Student: The target is the nucleotidyltransferase domain-containing protein from Heliorestis convoluta, possibly one domain of it. The binder is an antibody Fv with a heavy and a light chain, numbered sequentially along each chain as shown.
Target sequence: MLPYEKDINKIRSQLIEKFNPIDIILFGSCAKKRVRRGSDIDLCIIISTKNKRETTMEMYLAIESDIDIDFVLFTPDEWLTYKEDLTTFAGLIHRTGVSILDRYSEI
Starting binder, the first parent: VH: EVQLVQSGAEVKKPGESLKISCKGSGYTFTDYFIGWVRQMPGKGLEWMGVILPGRSSTRYSPSFQGQVTISADKSISTAYLQWSSLKASDTAMYYCARGEDDDGIIRFPFAMAVWGKGTTVTVSS VL: QSVLTQPPSASGTPGQRVTISCSGSSSIIGRRSIYWYQQLPGTAPKLFIYRNNERHSGVPDRFSGSKSGTSASLAISGLRSEDEADYYCAATLGGKNPWVFGTGTKVTVL

Predicted structure:
């Protein structure tokens, strides 16, 4: 069973329904399968928005979760610009994260 | 300097309406949640709900849903807590508080770090 | 009622260590970051500890937070008279209640 599998899929479903993101990328300890008690769920959201801060705050307000979530947002243009640059946070997430837009499960 | 300035104390009778205010200054008002917290005399803190002022998006504690209205006027950087019909049990201190972030990164938006001094509401016949 | 339970009171003499517990279900304590607030008499609450064990700016290092199992703790080492206050744990909840405070603990300095 993947770390927090049920919780992450509930979060994923809400994000798709309420925000229609271009991609959802799980990163951090859950993506590395090194989850400890009290670990957050780290999600990178690729989404079209003119105001990333407002959209991030709306996600915190609208997404119900039993586990703390850390949201990191990129617009599609930002993601395309930086995902291949390993000196950036986007580059790190692209290298180490896993897309869960389809679903979060064992292959 | 980040500040939240709350309106003055209120003395009301049961059945009257009331709207109290919380004015934010020293920061971009629409960038943070404003939460409301009730403290009944001699009791603990109770989270009532929160607003994101940009779109006036709100979320209420189940205990307060339908009991109060949280609103904001972003043009004057002010959040409001409103009752249509006060009860004696509404006698309490009411705080507004602003969320926090971590060096501009939104990680703990509900962790109320900046507080107003409170508005005392007394409801008695 | 609150889903985060604290003892109603705790006391110590100056210089002693006082520990305040915050108990909840494993789905809250085990999965959530715990925050601590100090409320001095007649004043608004003040954020002291965030993310279980990180001190907020300006908080003396004699205040520390920890979390284990279904319980979180705030410890005050070297107790001082100015530490006499109410202390609340807090956490985000899932579902319909994104924030909750614990029941509160009155610390008395004897």
């Amino acid at each position: 069973m993947l770390p927090y599998e049920k919780d992450i899929n509930k979060i994923r479903s809400q994000l798709i329904e309420k925000f229609n993101p271009i991609d959802i990328i799980l990163f951090g300890s859950c993506a590395k399968k090194r989850v400890r008690r009290g670990s957050d769920i780290d999600l990178c959201i690729i989404i079209s928005t003119k105001n990333k801060r407002e959209t991030t705050m709306e996600m915190y307000l609208a997404i119900e979760s039993d586990i703390d979530i850390d949201f990191v947002l990129f617009t599609p243009d930002e993601w395309l610009t930086y995902k291949e640059d390993l000196t950036t946070f986007a580059g790190l997430i692209h290298r180490t994260g896993v897309s869960i837009l389809d679903r979060y499960s064992e292959i | 300097e980040v500040q939240l300035v709350q309106s003055g104390a209120e003395v009301k009778k049961p059945g009257e309406s009331l709207k109290i205010s919380c004015k934010g200054s020293g920061y971009t008002f629409t960038d943070y949640f404003i939460g409301w917290v009730r403290q009944m005399p001699g009791k603990g803190l109770e989270w009532m709900g929160v607003i994101l002022p940009g779109r006036s998006s709100t979320r209420y504690s189940p205990s307060f849903q339908g009991q109060v209205t949280i609103s904001a006027d972003k043009s004057i950087s002010t959040a409001y807590l409103q009752w249509s019909s006060l009860k004696a049990s509404d006698t309490a201190m009411y705080y507004c508080a602003r969320g926090e972030d971590d060096d501009g990164i939104i990680r703990f938006p509900f962790a109320m770090a900046v507080w107003g001094k409170g508005t005392t509401v007394t409801v008695s016949s | 009622q609150s889903v985060l339970t604290q003892p109603p009171s705790a006391s110590g003499t100056p210089g002693q260590r006082v520990t305040i517990s915050c108990s909840g279900s494993s789905s809250i304590i085990g999965r959530r970051s715990i925050y601590w607030y100090q409320q001095l008499p007649g004043t608004a609450p003040k954020l002291f500890i965030y993310r279980n064990n990180e001190r907020h700016s300006g908080v003396p290092d004699r205040f520390s937070g920890s979390k284990s199992g279904t319980s979180a703790s705030l410890a005050i080492s070297g107790l001082r008279s100015e530490d006499e206050a109410d202390y609340y744990c807090a956490a985000t909840l899932g579902g319909k209640n994104p924030w909750v405070f614990g029941t509160g603990t009155k610390v008395t300095v004897l």
What does the site look like?

Tutor: It has two characters. One helix offers Arg53, Glu54, Met57, Glu58, Tyr60 and Leu61, a largely greasy face edged with charge. Beside it, loops and strands carry many acids: Asp40, Glu64, Asp66, Asp68 and Asp70. In the parent, the heavy chain mostly covers the helix and the light chain mostly faces the acids. The structures are computed, and each verdict on binding comes from interface scores on those predictions, not from a measurement. When I name a residue as heavy or light it is the binder's; otherwise it is the target's.

Student: Start with heavy R59I/R107L. Arg59, in CDR-H2, hydrogen-bonds to the backbone of Leu61, lies against that residue and forms a salt bridge with Glu64. Arg107, in CDR-H3, bridges Asp70. In what direction, if any, does this move binding?

Tutor: Downward, and by a large margin, in the predictions. The model settles on no reliable pose, so there are no new contacts to read. A likely reason is that Ile and Leu cannot replace two positive charges facing acids, though the pair doesn't show which loss matters more.

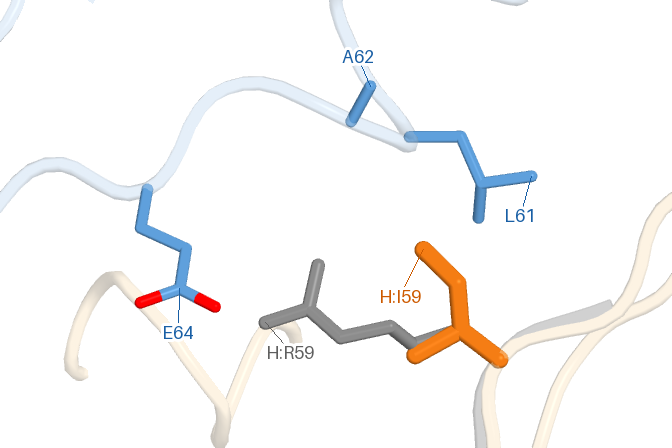
Heavy R59I, laid onto the earlier design's pose, with the old side chain gray, the new one orange and target residues Leu61, Ala62 and Glu64 blue. Here and below, any dashes link polar atoms that lie close in one sampled model; the text goes by what most predictions agree on, which may be fewer bonds.

Student: Next, heavy F108D from the same parent. Phe108 sits in CDR-H3 and has no steady contact with the target. Does the change leave affinity intact?

Tutor: Yes, predicted affinity is about the same, so the parent stays. Asp108 has no steady contact either. A few contacts shift elsewhere, including loss of the heavy Arg55 salt bridge with Glu54. Probably the side chain matters little because it has no partner here.

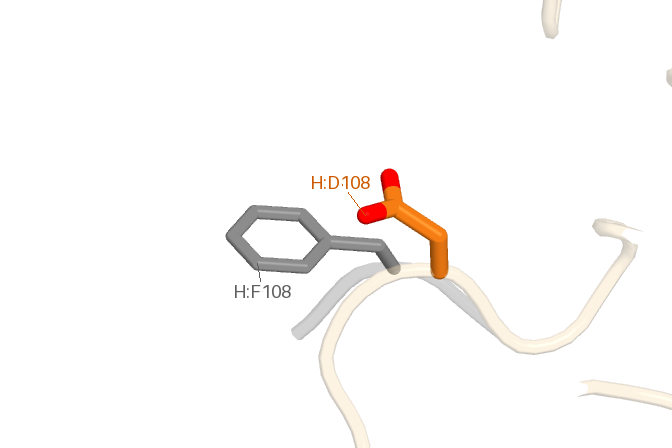
Heavy F108D, with no target residue close enough to be drawn.

Student: Now heavy Y32D with light R32E. Heavy Tyr32, in CDR-H1, only grazes Arg53 and Met57. Light Arg32, in CDR-L1, hydrogen-bonds to the backbone of Ser65 and Asp66, lies against Asp66 and Ile67, and bridges Asp68. Stronger binder, weaker binder or no change?

Tutor: Weaker binder, by a wide margin, as modelled. Again no trustworthy pose emerges. Light Glu32 would put a negative charge among acids, where repulsion is the likely problem, but heavy Asp32 changes at the same time and may share the blame.

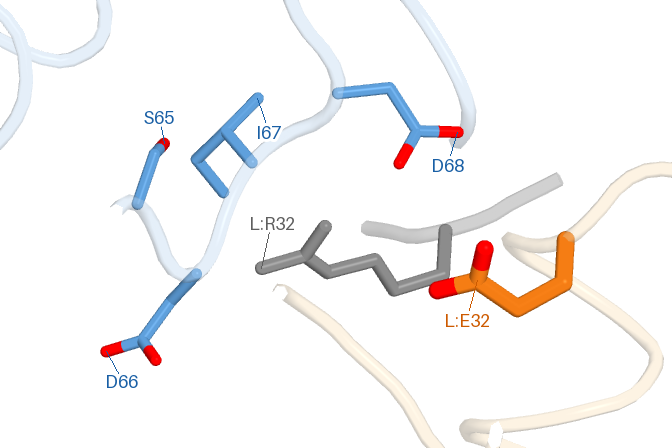
Light R32E, with target residues Ser65, Asp66, Ile67 and Asp68.

Student: Heavy F110S with light S27L, then. Phe110, in CDR-H3, rests on Tyr60 and Leu61; light Ser27, in CDR-L1, touches nothing steadily. What is the binding consequence?

Tutor: Reduced binding is predicted, and the parent stays. Neither new residue makes a steady contact. Heavy Phe108 moves in against Tyr60 and Leu61, but heavy Pro109 loses Met57 and Tyr60. Small, polar Ser probably makes a poor substitute for an aromatic ring on this greasy patch, though the two changes aren't separated.

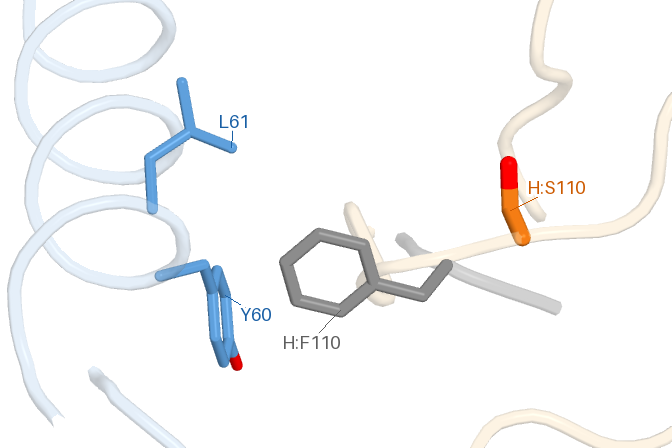
Heavy F110S, with target residues Tyr60 and Leu61.

Student: Thinking about heavy I106S/R107T. Ile106, in CDR-H3, nestles against Arg53, Thr56, Met57 and Tyr60, and its backbone hydrogen-bonds to Tyr60. Arg107 bridges Asp70. Worth it?

Tutor: Probably not; binding is predicted to fall sharply. The mutant gives no dependable pose. It likely loses greasy surface at 106 and positive charge at 107, and the pair can't tell us which costs more.

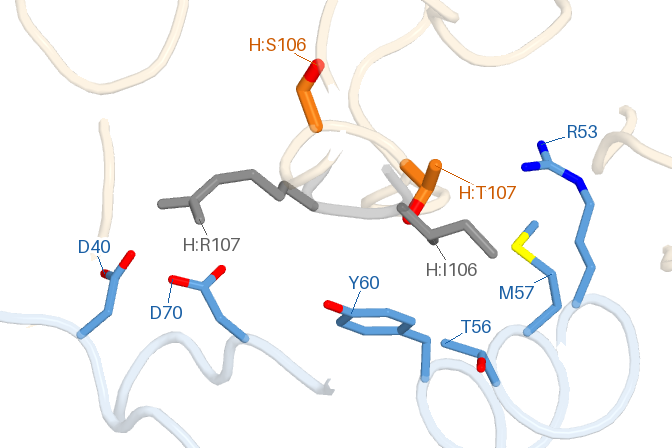
Heavy I106S and R107T, laid onto the earlier design's pose, with target residues Asp40, Arg53, Thr56, Met57, Tyr60 and Asp70.

Student: What about heavy R59H/D101S? Arg59 has its contacts with Leu61 and Glu64, while Asp101, in CDR-H3, bridges Arg53. Harmful or helpful?

Tutor: Harmful, in the predictions, though the pose holds. His59 still rests on Leu61 but loses the hydrogen bond and the Glu64 bridge, and Ser101 only brushes Arg53. Weaker charge pairing at both places is the likely reason, with the shares unknown.

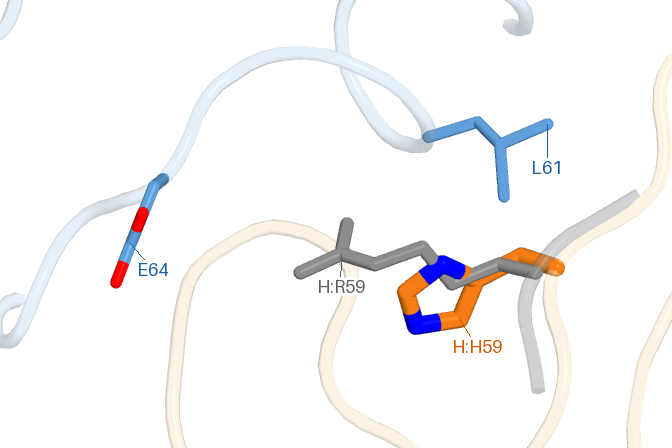
Heavy R59H, with target residues Leu61 and Glu64.

Student: Heavy P109F alone: Pro109, in CDR-H3, lies against Met57 and Tyr60. Which way does binding move?

Tutor: No clear direction; it is predicted to stay put. Phe109 keeps Tyr60 but loses Met57. Heavy Phe110 lets go of Leu61, while heavy Arg107 gains contact with Asp70. One apolar side chain replaces another, which may be why little changes.

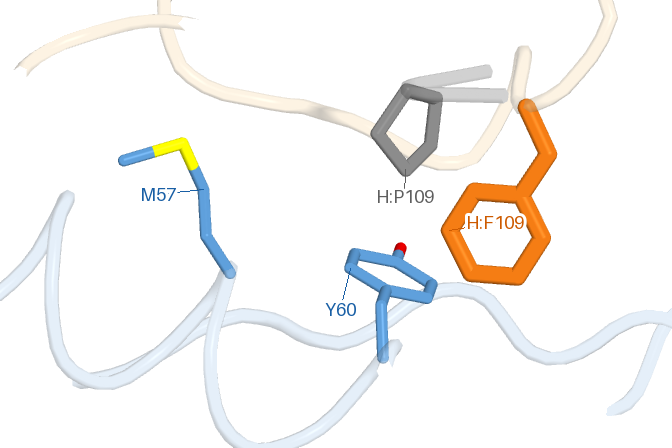
Heavy P109F, with target residues Met57 and Tyr60.

Student: Then light S33R. Ser33, in CDR-L1, hydrogen-bonds to Asp68 through both its backbone and its side chain. Is affinity intact?

Tutor: No, predicted affinity increases, and this mutant becomes the parent. Arg33 forms salt bridges with Asp40 and Asp70, lies against Asp68 and keeps the backbone hydrogen bond. Light Arg31 loses its contact with Ile67. This change stands alone, so the gain is its own, probably from placing positive charge among acids.

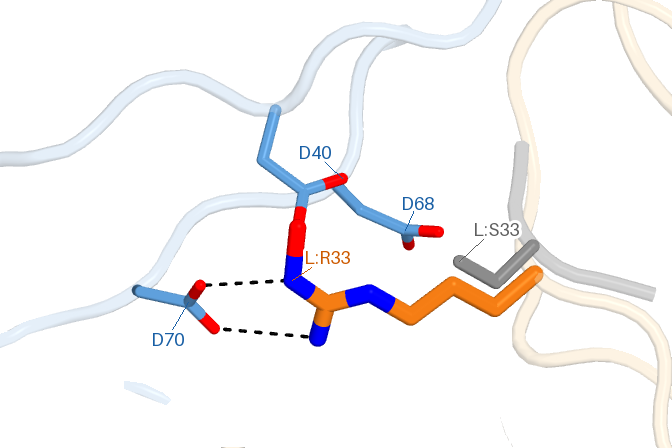
Light S33R, with target residues Asp40, Asp68 and Asp70.

Student: On that parent, heavy L52N/I106L. Leu52, in CDR-H2, contacts Met57 and Glu58. Ile106 contacts Arg53, Thr56 and Tyr60, with its backbone hydrogen bond to Tyr60. Which bin?

Tutor: Stronger binder, by prediction, so both changes carry forward. Asn52 keeps Met57 and hydrogen-bonds to Glu58. Leu106 gives up Thr56, gains Met57 and keeps the backbone bond. Heavy Phe33 also reaches Tyr60. A polar Asn plausibly suits Glu58, but the credit can't be divided.

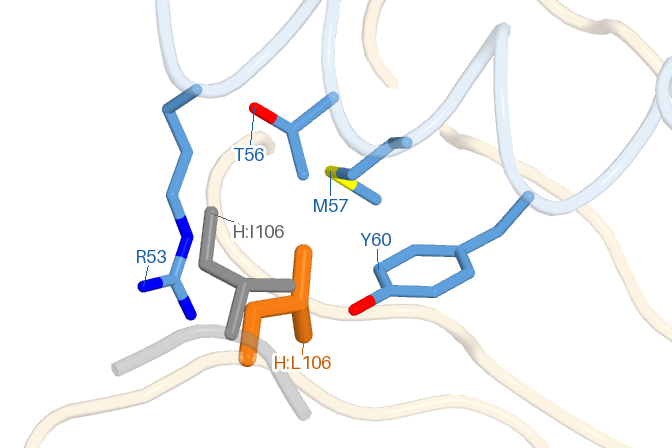
Heavy I106L, with target residues Arg53, Thr56, Met57 and Tyr60.

Student: Light R31K/G94T next. Arg31, in CDR-L1, bridges Asp7 and touches Ile67; Gly94, in CDR-L3, skims Ser65 and Asp66. What is the consequence?

Tutor: Binding is predicted to be essentially unaltered, and the parent stays. Lys31 loses the Asp7 bridge and makes only faint contacts. Thr94 hydrogen-bonds to the backbone of Ser65 and Asp66 and rests against both. The loss and the gain may offset each other.

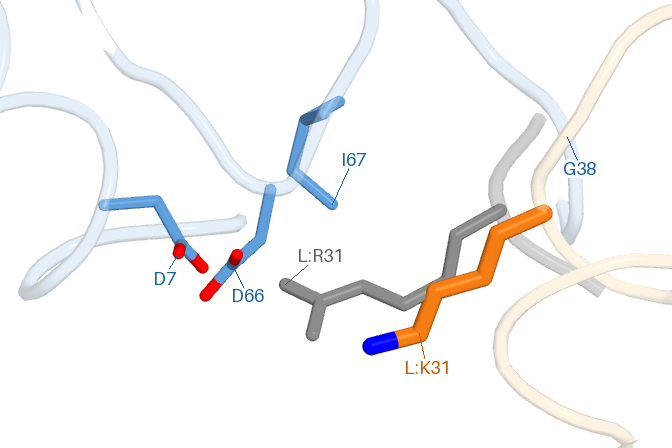
Light R31K, with target residues Asp7, Gly38, Asp66 and Ile67.

Student: Thinking about heavy L106I with light R51G. Leu106 touches Arg53, Met57 and Tyr60, plus its backbone bond; light Arg51, in CDR-L2, bridges Asp40. Worth it?

Tutor: Not for binding; no real change is expected. Ile106 swaps Met57 for Thr56 and keeps the backbone bond, while Gly51 touches nothing steadily. Perhaps the lost bridge costs little because light Arg33 also pairs with Asp40 in the parent.

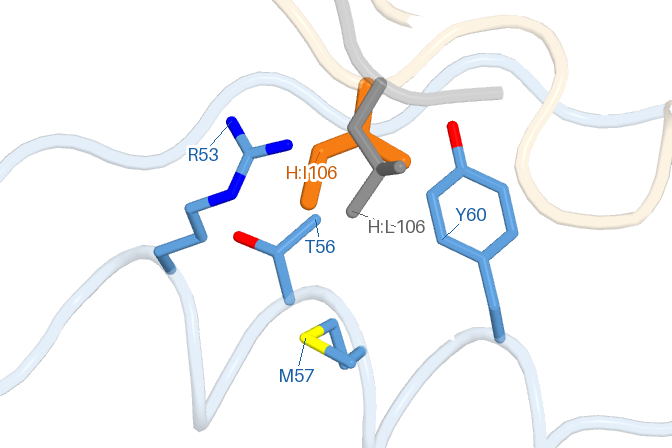
Heavy L106I, with target residues Arg53, Thr56, Met57 and Tyr60.

Student: And light G94H, with Gly94 still just skimming Ser65 and Asp66?

Tutor: Neither harmful nor helpful; it is predicted to be roughly neutral. His94 does find contacts, resting against Tyr60, Asp68 and Ile69 and hydrogen-bonding to the backbone of Ile69. The contacts don't explain why that brings no gain.

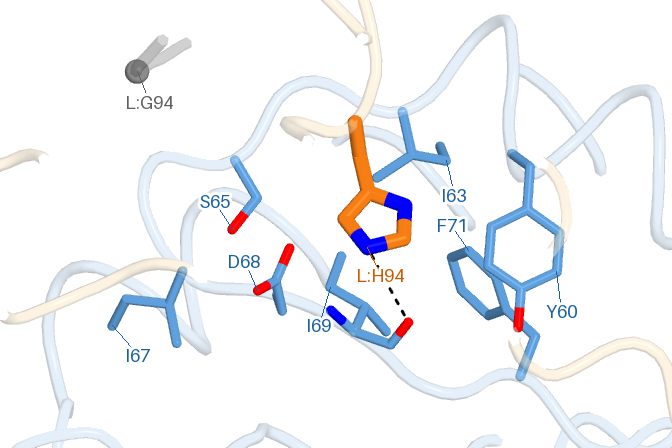
Light G94H, with the old binder laid onto the new pose and target residues Tyr60, Ile63, Ser65, Ile67, Asp68, Ile69 and Phe71.

Student: Heavy V50D/L106V: Val50, in CDR-H2, lightly meets Leu61, and Leu106 has the contacts we've covered. Which direction?

Tutor: Downward, steeply, in the predictions, with no credible pose. Asp50 would bring charge near greasy Leu61, and Val106 is smaller than Leu. Either could hurt; the pair doesn't say which.

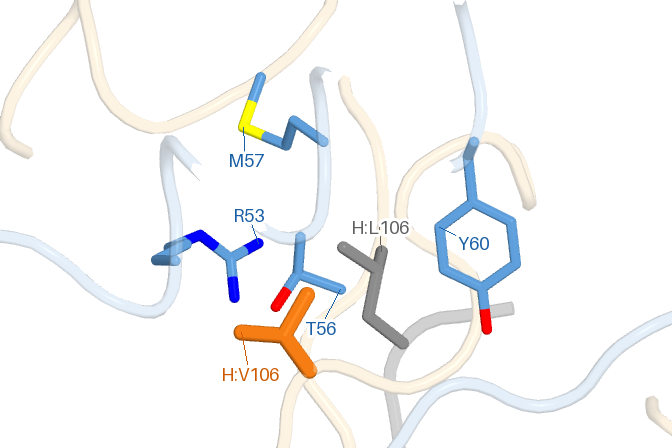
Heavy L106V, with target residues Arg53, Thr56, Met57 and Tyr60.

Student: Heavy R59M with light R32M. Arg59 now hydrogen-bonds to the backbone of Leu61 and rests on it. Light Arg32 hydrogen-bonds to the backbone of Ser65 and Asp66, touches Asp66 and bridges Asp68. Does affinity survive?

Tutor: No, predicted affinity drops heavily. Met59 still rests on Leu61, but light Met32 only grazes Asp68. Heavy Arg55 regains its bridge to Glu54, which evidently isn't enough. Met carries no charge to answer the acids, a likely reason, though the two losses come together.

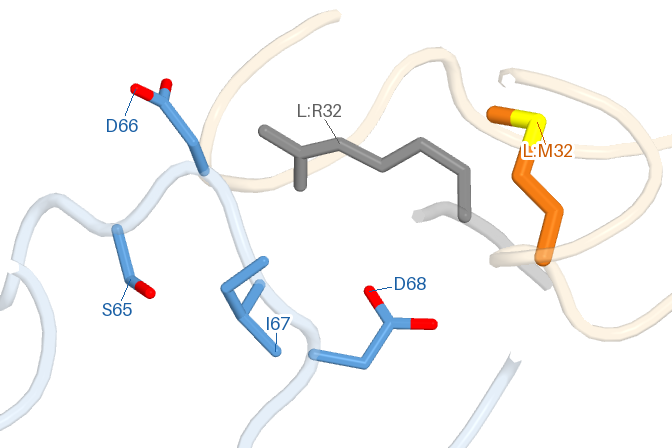
Light R32M, with target residues Ser65, Asp66, Ile67 and Asp68.

Student: Heavy F33E/T58V. Phe33, in CDR-H1, lies against Met57, Tyr60 and Leu61; Thr58, in CDR-H2, hardly meets Leu61. Stronger, weaker or unchanged?

Tutor: Weaker, by a large margin, as predicted, and no firm pose appears. A charged Glu probably sits badly where an aromatic ring covers greasy residues. Val58 changes too, so that remains an inference.

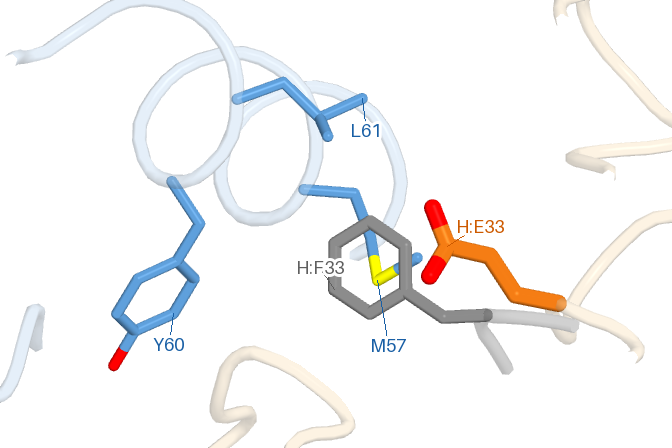
Heavy F33E, with target residues Met57, Tyr60 and Leu61.

Student: Light G30E/N97R. Gly30, in CDR-L1, shares a backbone-to-backbone hydrogen bond with Gly38; Asn97, in CDR-L3, has no steady contact. What is the consequence?

Tutor: Enhanced binding is predicted, and both changes join the parent. Yet Glu30 only grazes Arg37 and Gly38, and Arg97 touches nothing steadily. Heavy Arg55 regains its Glu54 bridge and light Arg31 meets Asp66. These contacts explain the gain only partly; Glu30 being opposite in charge to Arg37 may help.

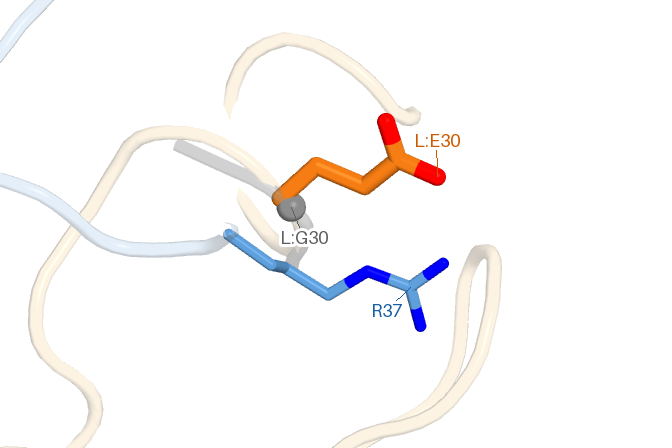
Light G30E, with target residue Arg37.

Student: So which design ends up best?

Tutor: This one, carrying light S33R, heavy L52N/I106L and light G30E/N97R. It is predicted to bind far better than the starting design, with a confident modelled interface.
Final binder: VH: EVQLVQSGAEVKKPGESLKISCKGSGYTFTDYFIGWVRQMPGKGLEWMGVINPGRSSTRYSPSFQGQVTISADKSISTAYLQWSSLKASDTAMYYCARGEDDDGILRFPFAMAVWGKGTTVTVSS VL: QSVLTQPPSASGTPGQRVTISCSGSSSIIERRRIYWYQQLPGTAPKLFIYRNNERHSGVPDRFSGSKSGTSASLAISGLRSEDEADYYCAATLGGKRPWVFGTGTKVTVL

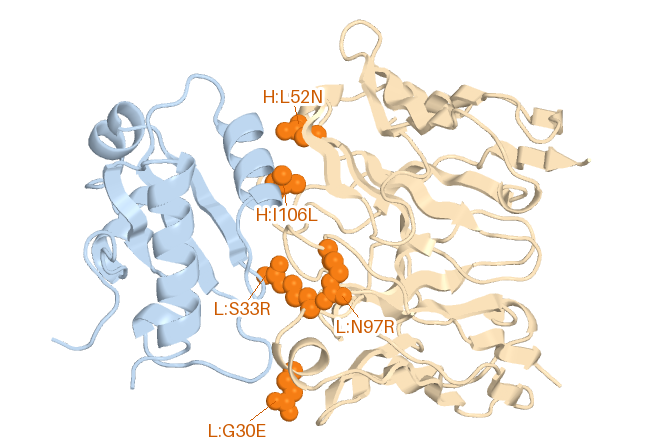
The whole final complex, target pale blue and binder pale orange, with side chains that differ from the start as orange spheres.

Student: What does this target want from a binder?

Tutor: The predictions favor positive charge facing the acids. Light Arg33 is the clearest case, since it was tested alone. Light Arg32 and heavy Arg59 and Arg107 also look worth keeping, but every replacement there came with another change. Against Met57, Tyr60 and Leu61, the predictions favor greasy side chains: Phe at heavy 33 and 110, and Leu or Ile at heavy 106, again judged only from paired changes. Heavy Asn52 suits Glu58 in the model, and heavy Asp101 pairs with Arg53.

Avoid acids facing the acidic loop or the greasy helix, and small polar residues where greasy contact is needed. An acid isn't bad everywhere: heavy Asp108 is neutral, and light Glu30 is part of a predicted gain. Heavy 108 and 109 and light 94 tolerate the single changes tried, so they look like freer positions. And new contacts alone don't guarantee a gain, as light His94 shows.